# Nanobody changes against ELAV-like protein 1

The target is an RRM domain of human ELAV-like protein 1.

Target sequence: WCIFIYNLGQDADEGILWQMFGPFGAVTNVKVIRDFNTNKCKGFGFVTMTNYEEAAMAIASLNGYRLGDKILQVSFKTN

Starting nanobody, numbered sequentially along the chain: EVQLVESGGGVVQPGGSLRLSCVASRIDFSSNFMAWYRQTPGNQRDWLATISTRGRTGYADSVKGRFTVSRDNAKNTVYLQMNSLRPEDTALYYCRDLKDLYWGQGTLVTVSS

The predicted pose of the binder on its target:
């Protein structure tokens, strides 16, 4: 199950995704999307979880959570 | 301003236990994810555990089954219970607020015979 995270700060890394999603269950992959030239986060990323109910709980808990100066938008990835 | 103060570190023999505390001030503690990390000289801080606002916990594989994170929202405190300690657990231990991203100053744990 792929989760989309929007409104990450420019200094976000894969570590913060592991650390925030870990309490909800089995995380198999994380990715922060970066600008190739600057290596700064483009403001979004993805988390893959194996269990639907755990993924749904993570979304419910983290959507609207303030991380630094930004309020996260967290949802299931469409497609 | 936000302040995080770790305590409870010390010297302990292998196989021993310690309980670390982190007291937070000037934050809405009950609305924050809290986490524990450790650092050895020359290395980056390693994530150990996270506790959600509702008490869900996640652990790094290296400490799963030995360390337990908990929180007391009435005392603005997060705890790390460390059991079955090993020499490789020797480090400076930090708590972190995962909302405003503040670090504590650290508490030293030394595991040696």
């Amino acid at each position: 199950w792929c989760i989309f995270i929007y409104n990450l700060g420019q200094d976000a890394d894969e570590g913060i995704l592991w650390q925030m999603f870990g309490p909800f269950g089995a995380v198999t992959n994380v990715k922060v999307i970066r600008d190739f030239n600057t290596n700064k986060c483009k403001g979004f990323g993805f988390v893959t979880m194996t269990n639907y109910e755990e993924a749904a709980m993570a979304i419910a808990s983290l959507n609207g959570y303030r991380l630094g100066d930004k309020i996260l938008q967290v949802s299931f990835k469409t497609n | 301003e936000v302040q995080l103060v770790e305590s409870g570190g010390g010297v302990v023999q292998p196989g021993g236990s310690l309980r670390l505390s982190c007291v937070a001030s000037r934050i809405d503690f009950s609305s924050n994810f809290m986490a524990w990390y450790r650092q050895t000289p020359g290395n980056q801080r390693d994530w150990l555990a996270t506790i959600s606002t509702r008490g869900r916990t996640g652990y790094a594989d290296s400490v799963k089954g030995r360390f337990t994170v908990s929180r007391d929202n009435a005392k603005n405190t997060v705890y790390l219970q460390m059991n079955s300690l090993r020499p490789e657990d020797t480090a400076l231990y930090y708590c972190r607020d995962l909302k405003d991203l503040y670090w504590g100053q650290g508490t030293l744990v030394t595991v040696s015979s």

All structures and binding outcomes here are predictions from evaluating computer-generated interfaces, not measurements.

## K99I

Is K99I predicted to compromise binding?

Yes, severely, compared with the template (the best design so far, here the starting nanobody). In the binder's CDR3, K99 lies against target Y65 and R66 and forms a backbone-to-backbone hydrogen bond with target G68. With isoleucine, the binder cannot be placed reliably. Branching so near the backbone may hinder this close approach.

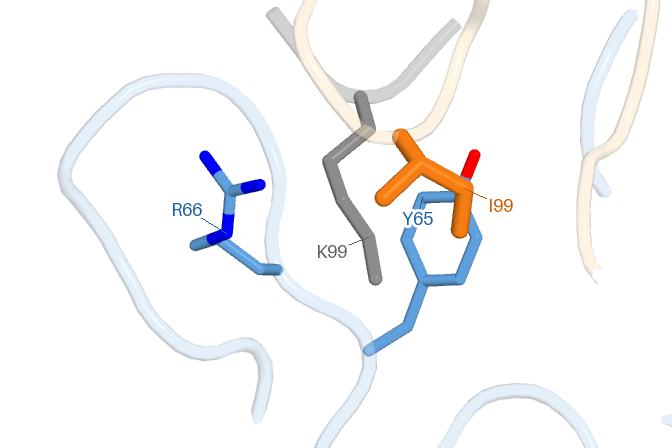
K99I beside target Y65 and R66, with the old side chain gray, the new one orange and target residues blue. These views use one predicted model apiece and draw its polar contacts as dashes; the text counts only contacts that most of the models share.

## D100H

Does D100H strengthen the binder's modelled hold on the target?

No, the hold gets much weaker. D100 in the binder's CDR3 forms a salt bridge with target R66. Histidine lacks the negative charge for that pairing, which may explain why no dependable binding position emerges.

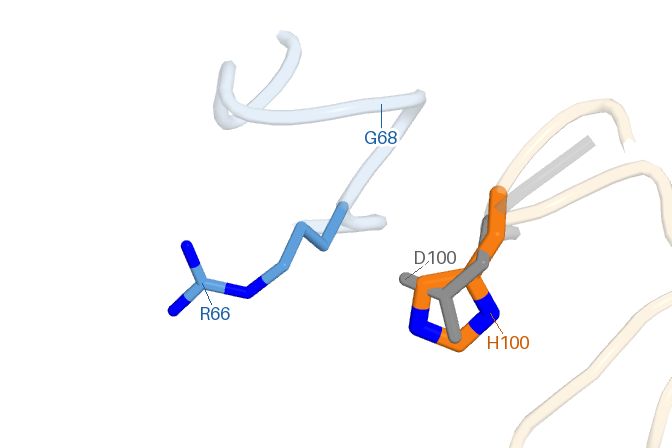
D100H with target R66 and G68.

## K99F

What is the expected binding outcome of K99F?

Probably greatly diminished binding. The binder's flexible lysine fits along target Y65 and R66, whereas the phenylalanine variant has no trustworthy placement. A rigid ring may be hard to accommodate there.

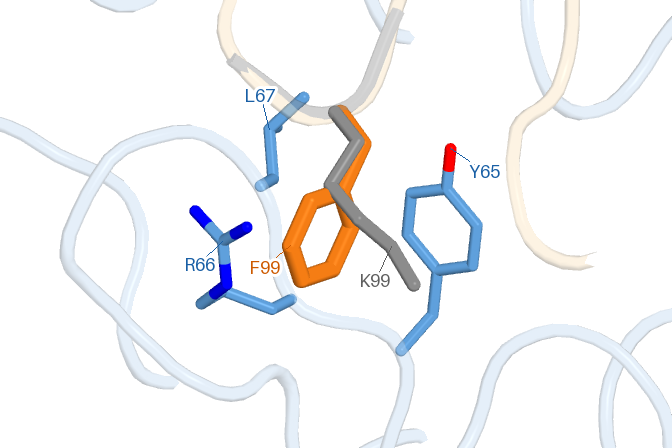
K99F overlaid on the template's pose, with target Y65, R66 and L67.

## K99E

What does K99E do to predicted affinity?

It lowers it sharply. An acid near target R66 might seem attractive, but the contacts made by binder K99 give way to an uncertain complex. The neighboring binder D100 already pairs with that arginine, so another negative charge may be unwelcome.

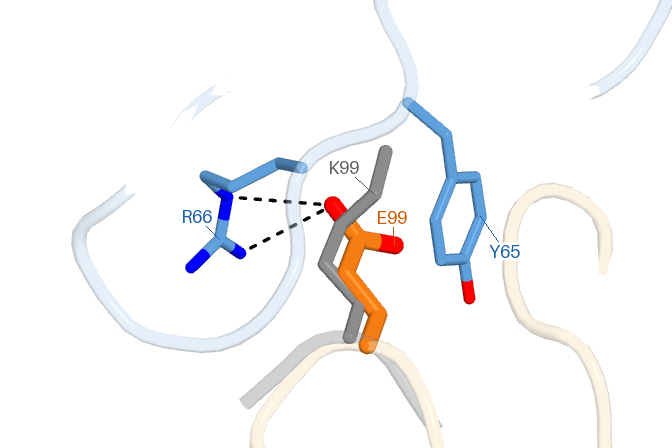
K99E near target Y65 and R66.

## R56F and K99Y

Do R56F and K99Y together weaken or strengthen the computed grip?

They weaken it greatly. In the binder's CDR2, F56 rests on the target's helical residues P23, F24 and M57, as arginine did. Binder Y99 likewise keeps lysine's contacts with target Y65 and R66 and the backbone bond to G68. These contacts do not explain the drop, and neither change can be blamed alone.

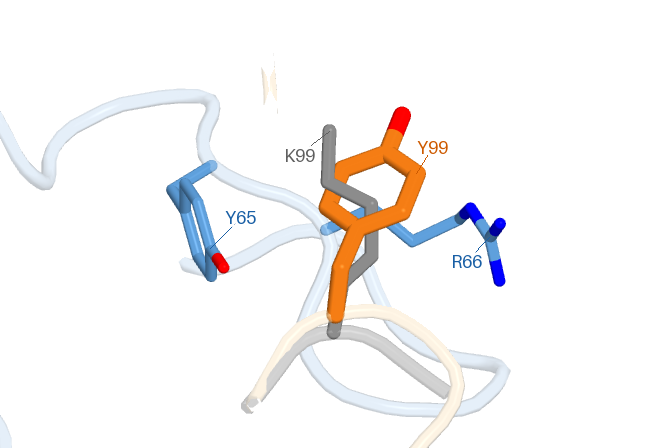
K99Y with target Y65 and R66.

## T57K and L98V

Do T57K and L98V improve the modelled fit to the target?

No, predicted binding worsens markedly. Binder T57 in CDR2 only grazes target G22 and P23, while the backbone of binder L98 in CDR3 hydrogen-bonds to target Y65. The variant's position is unresolved. Valine's branching could disturb that bond, or the longer, charged lysine could be responsible.

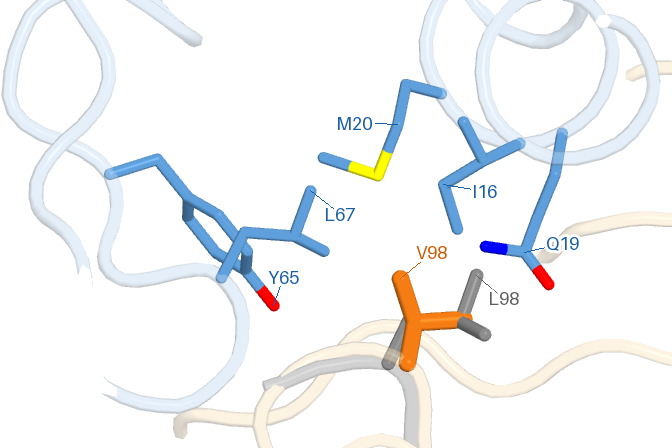
L98V among target I16, Q19, M20, Y65 and L67.

## N32Y and F33P

Are N32Y and F33P expected to compromise binding?

Yes, badly. In the binder's CDR1, N32 only brushes target Y65, but F33 nestles among target M20, F24, L62 and Y65, with a backbone hydrogen bond to Y65. The variant finds no convincing arrangement. Proline removes both the aromatic ring and the backbone NH, making it the likelier cause, though it is not tested alone.

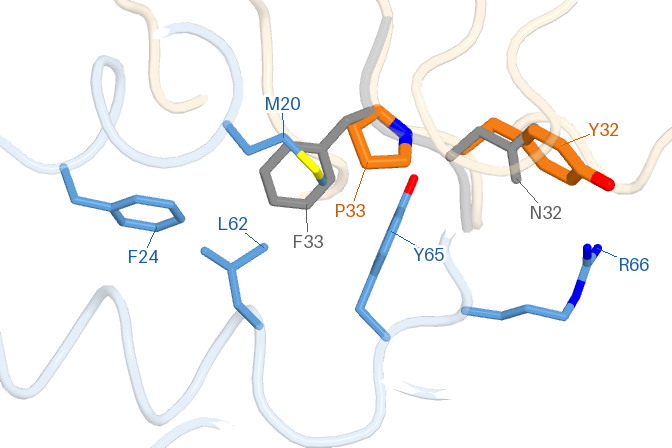
N32Y and F33P overlaid on the template's pose, with target M20, F24, L62, Y65 and R66.

## R56M

Does R56M strengthen the predicted hold on the target?

No, binding stays roughly where it was, and the template is kept. Methionine at binder position 56 covers target P23, F24 and M57 just as arginine does. This suggests that the nonpolar patch uses the side chain's carbon stem and has little need for its charge.

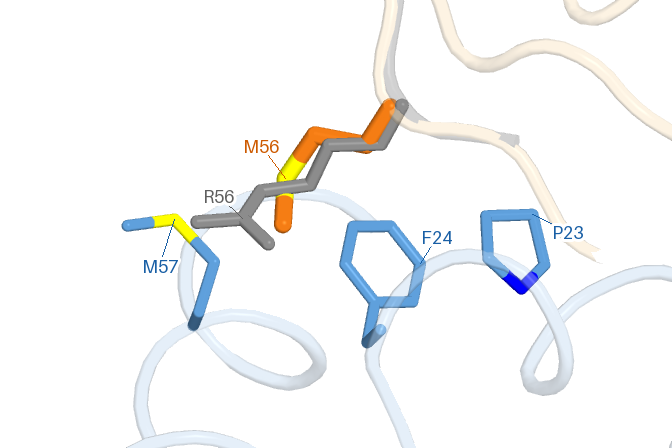
R56M against target P23, F24 and M57.

## K99R and L101Y

What binding outcome is expected from K99R with L101Y?

Probably far poorer binding. In the template's CDR3, K99 meets target Y65, R66 and G68, and L101 touches target L67. The variant cannot be docked with confidence, despite retaining a positive charge. Arginine's broader tip or tyrosine's polar hydroxyl might fit badly, but their effects cannot be separated.

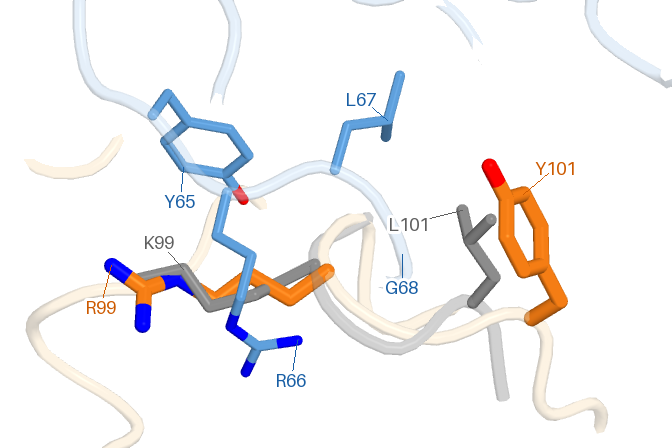
K99R and L101Y overlaid on the template's pose, with target Y65, R66, L67 and G68.

## K99V and L101G

What do K99V and L101G do to computed affinity?

They lower it steeply, and no clear binding geometry remains. Valine at binder position 99 branches near the backbone, like isoleucine, and may sit poorly by target Y65 and R66. Glycine removes the binder side chain that meets target L67. Either could contribute.

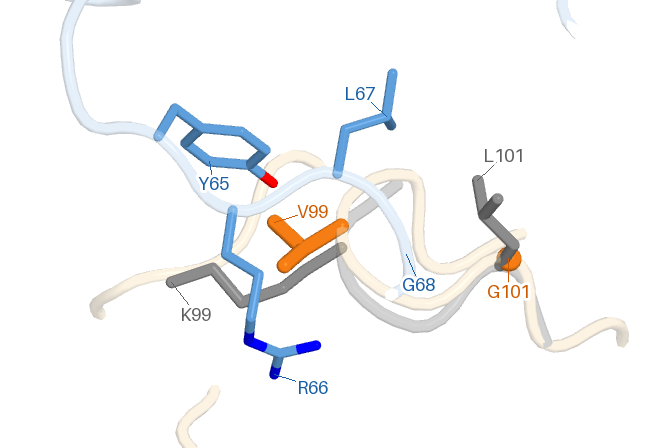
K99V and L101G overlaid on the template's pose, with target Y65, R66, L67 and G68.

## S31T and K99I

Would S31T with K99I weaken or strengthen the predicted grip?

The pair weakens it substantially, leaving the binder's placement uncertain. Binder S31 in CDR1 has only a glancing contact with target Y65. Since K99I alone causes a similar loss, it could account for the result, and threonine offers no evident rescue.

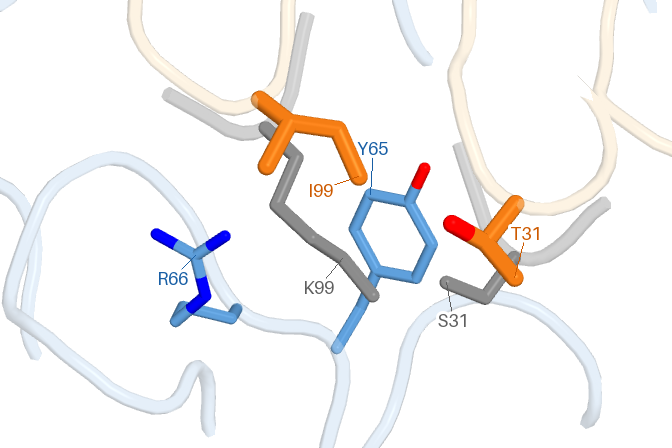
S31T and K99I, with target Y65 and R66.

## R56K and L98P

Do R56K and L98P improve the computed complementarity?

No, predicted binding is far worse, with no reliable complex. Lysine is a conservative replacement for binder R56, which lies on target P23, F24 and M57. Proline at binder position 98 restricts the backbone where leucine hydrogen-bonds to target Y65, so it is the stronger suspect, though unproven.

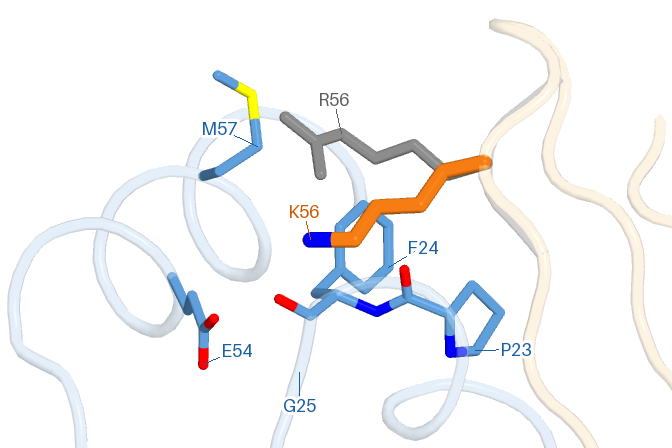
R56K overlaid on the template's pose, with target P23, F24, G25, E54 and M57.

## F33D and R96L

Do F33D and R96L compromise modelled binding?

Yes, heavily, and the binder has no well-defined position. Aspartate puts a charge where binder F33 meets the largely nonpolar target M20, F24, L62 and Y65, which is probably costly. Binder R96 in CDR3 makes no consistent target contact, but replacing it could also affect the loop's shape.

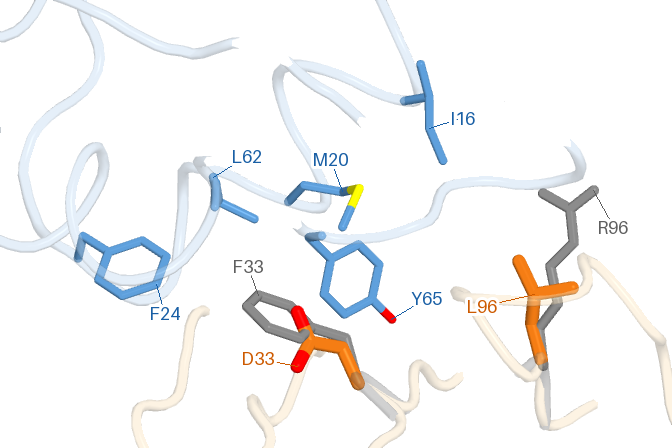
F33D and R96L overlaid on the template's pose, with target I16, M20, F24, L62 and Y65.

## N32H

Is N32H predicted to strengthen the hold on the target?

Yes, it strengthens binding, and this variant becomes the template. Both asparagine and histidine at binder position 32 touch target Y65 only lightly, so the contacts do not explain the gain. Histidine may subtly influence how CDR1 presents the neighboring F33.

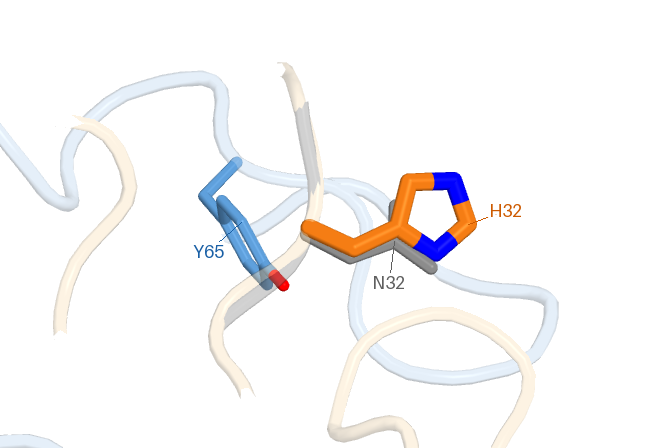
N32H beside target Y65.

## R56Q and L98M

What is the expected outcome of adding R56Q and L98M?

Probably improved binding, so both join N32H in the template. Binder Q56 keeps arginine's contacts with target P23 and F24 but loses M57, while nearby binder S52 gains contact with target F24. Binder M98 touches target M20 and hydrogen-bonds through its backbone to Y65, as leucine does in the N32H design. CDR2 may settle more snugly, or flexible methionine may fit better, but neither change is isolated.

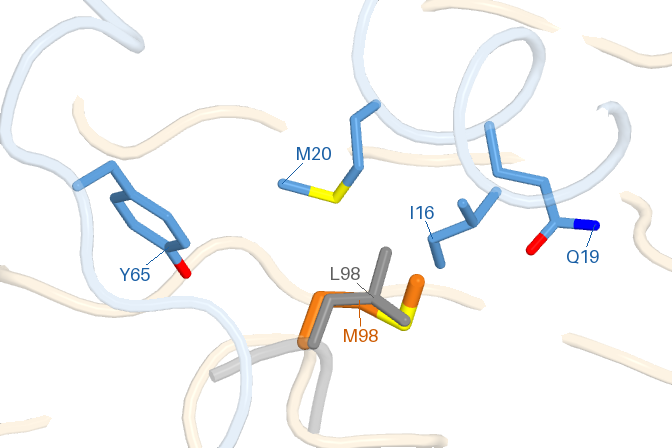
L98M among target I16, Q19, M20 and Y65.

## S52M and D100L

What do S52M and D100L do to predicted affinity?

They reduce it drastically, and the template stays as it is. No credible placement is found for the variant. Methionine may crowd the spot where the small binder S52 meets target F24, and leucine cannot make binder D100's salt bridge with target R66. The latter echoes D100H, although both changes may matter.

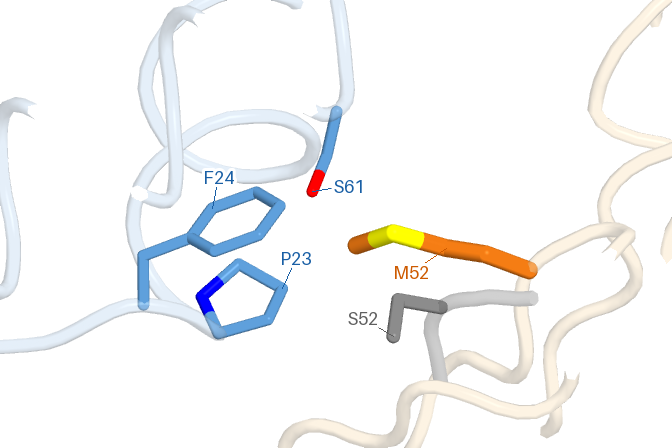
S52M near target P23, F24 and S61.

## K99A and L101F

Do K99A and L101F weaken or strengthen the modelled grip?

They strengthen it, and both are carried forward. Binder A99 still touches target Y65 and keeps the backbone bond with G68, but gives up the R66 contact and a backbone hydrogen bond to Y65 that K99 has in this template. Binder L101 here touches only target G68, whereas F101 also reaches I16 and L67. Alanine may preserve the backbone's approach while the ring covers more nonpolar surface, though the credit belongs to the pair.

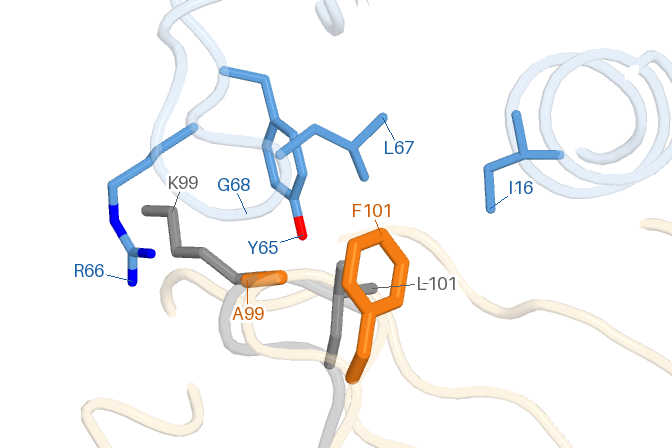
K99A and L101F with target I16, Y65, R66, L67 and G68.

## The resulting design

The best design overall carries N32H, R56Q, L98M, K99A and L101F. It is predicted to bind far better than the starting nanobody, with a confidently modelled interface.

Final sequence: EVQLVESGGGVVQPGGSLRLSCVASRIDFSSHFMAWYRQTPGNQRDWLATISTRGQTGYADSVKGRFTVSRDNAKNTVYLQMNSLRPEDTALYYCRDMADFYWGQGTLVTVSS

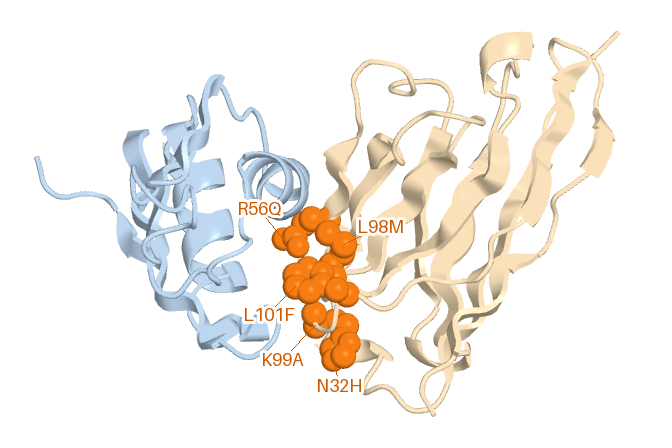
The final complex, with the target pale blue, the binder pale orange and side chains that differ from the start as orange spheres.

## What this target wants from a binder

The predictions favor a CDR3 that follows the target's Y65–G68 stretch closely, with backbone hydrogen bonds from binder positions 98 and 99 and an aspartate at 100 to pair with target R66. Methionine or leucine suits 98, while variants containing valine or proline there fare badly. At 99, lysine works, as does alanine alongside F101, whose ring covers target I16 and L67. Isoleucine, phenylalanine and glutamate at 99 are each strongly disfavored, and tyrosine, arginine and valine appear only in unfavorable combinations.

On the target's helices, the models favor keeping the aromatic binder F33 against M20, F24 and L62, with histidine preferred to asparagine next door at 32. A small binder S52 and a flexible side chain at 56 (glutamine, arginine or methionine) suit target P23 and F24. Binder Y37, W47 and T50 gather around target Q19, with Y37 and T50 supplying hydrogen bonds, though none of them is varied.

Overall, the predictions argue against removing the acid at binder position 100, placing a branched, aromatic or acidic residue at 99, and, less certainly, putting proline at 33 or 98 or a charge at 33.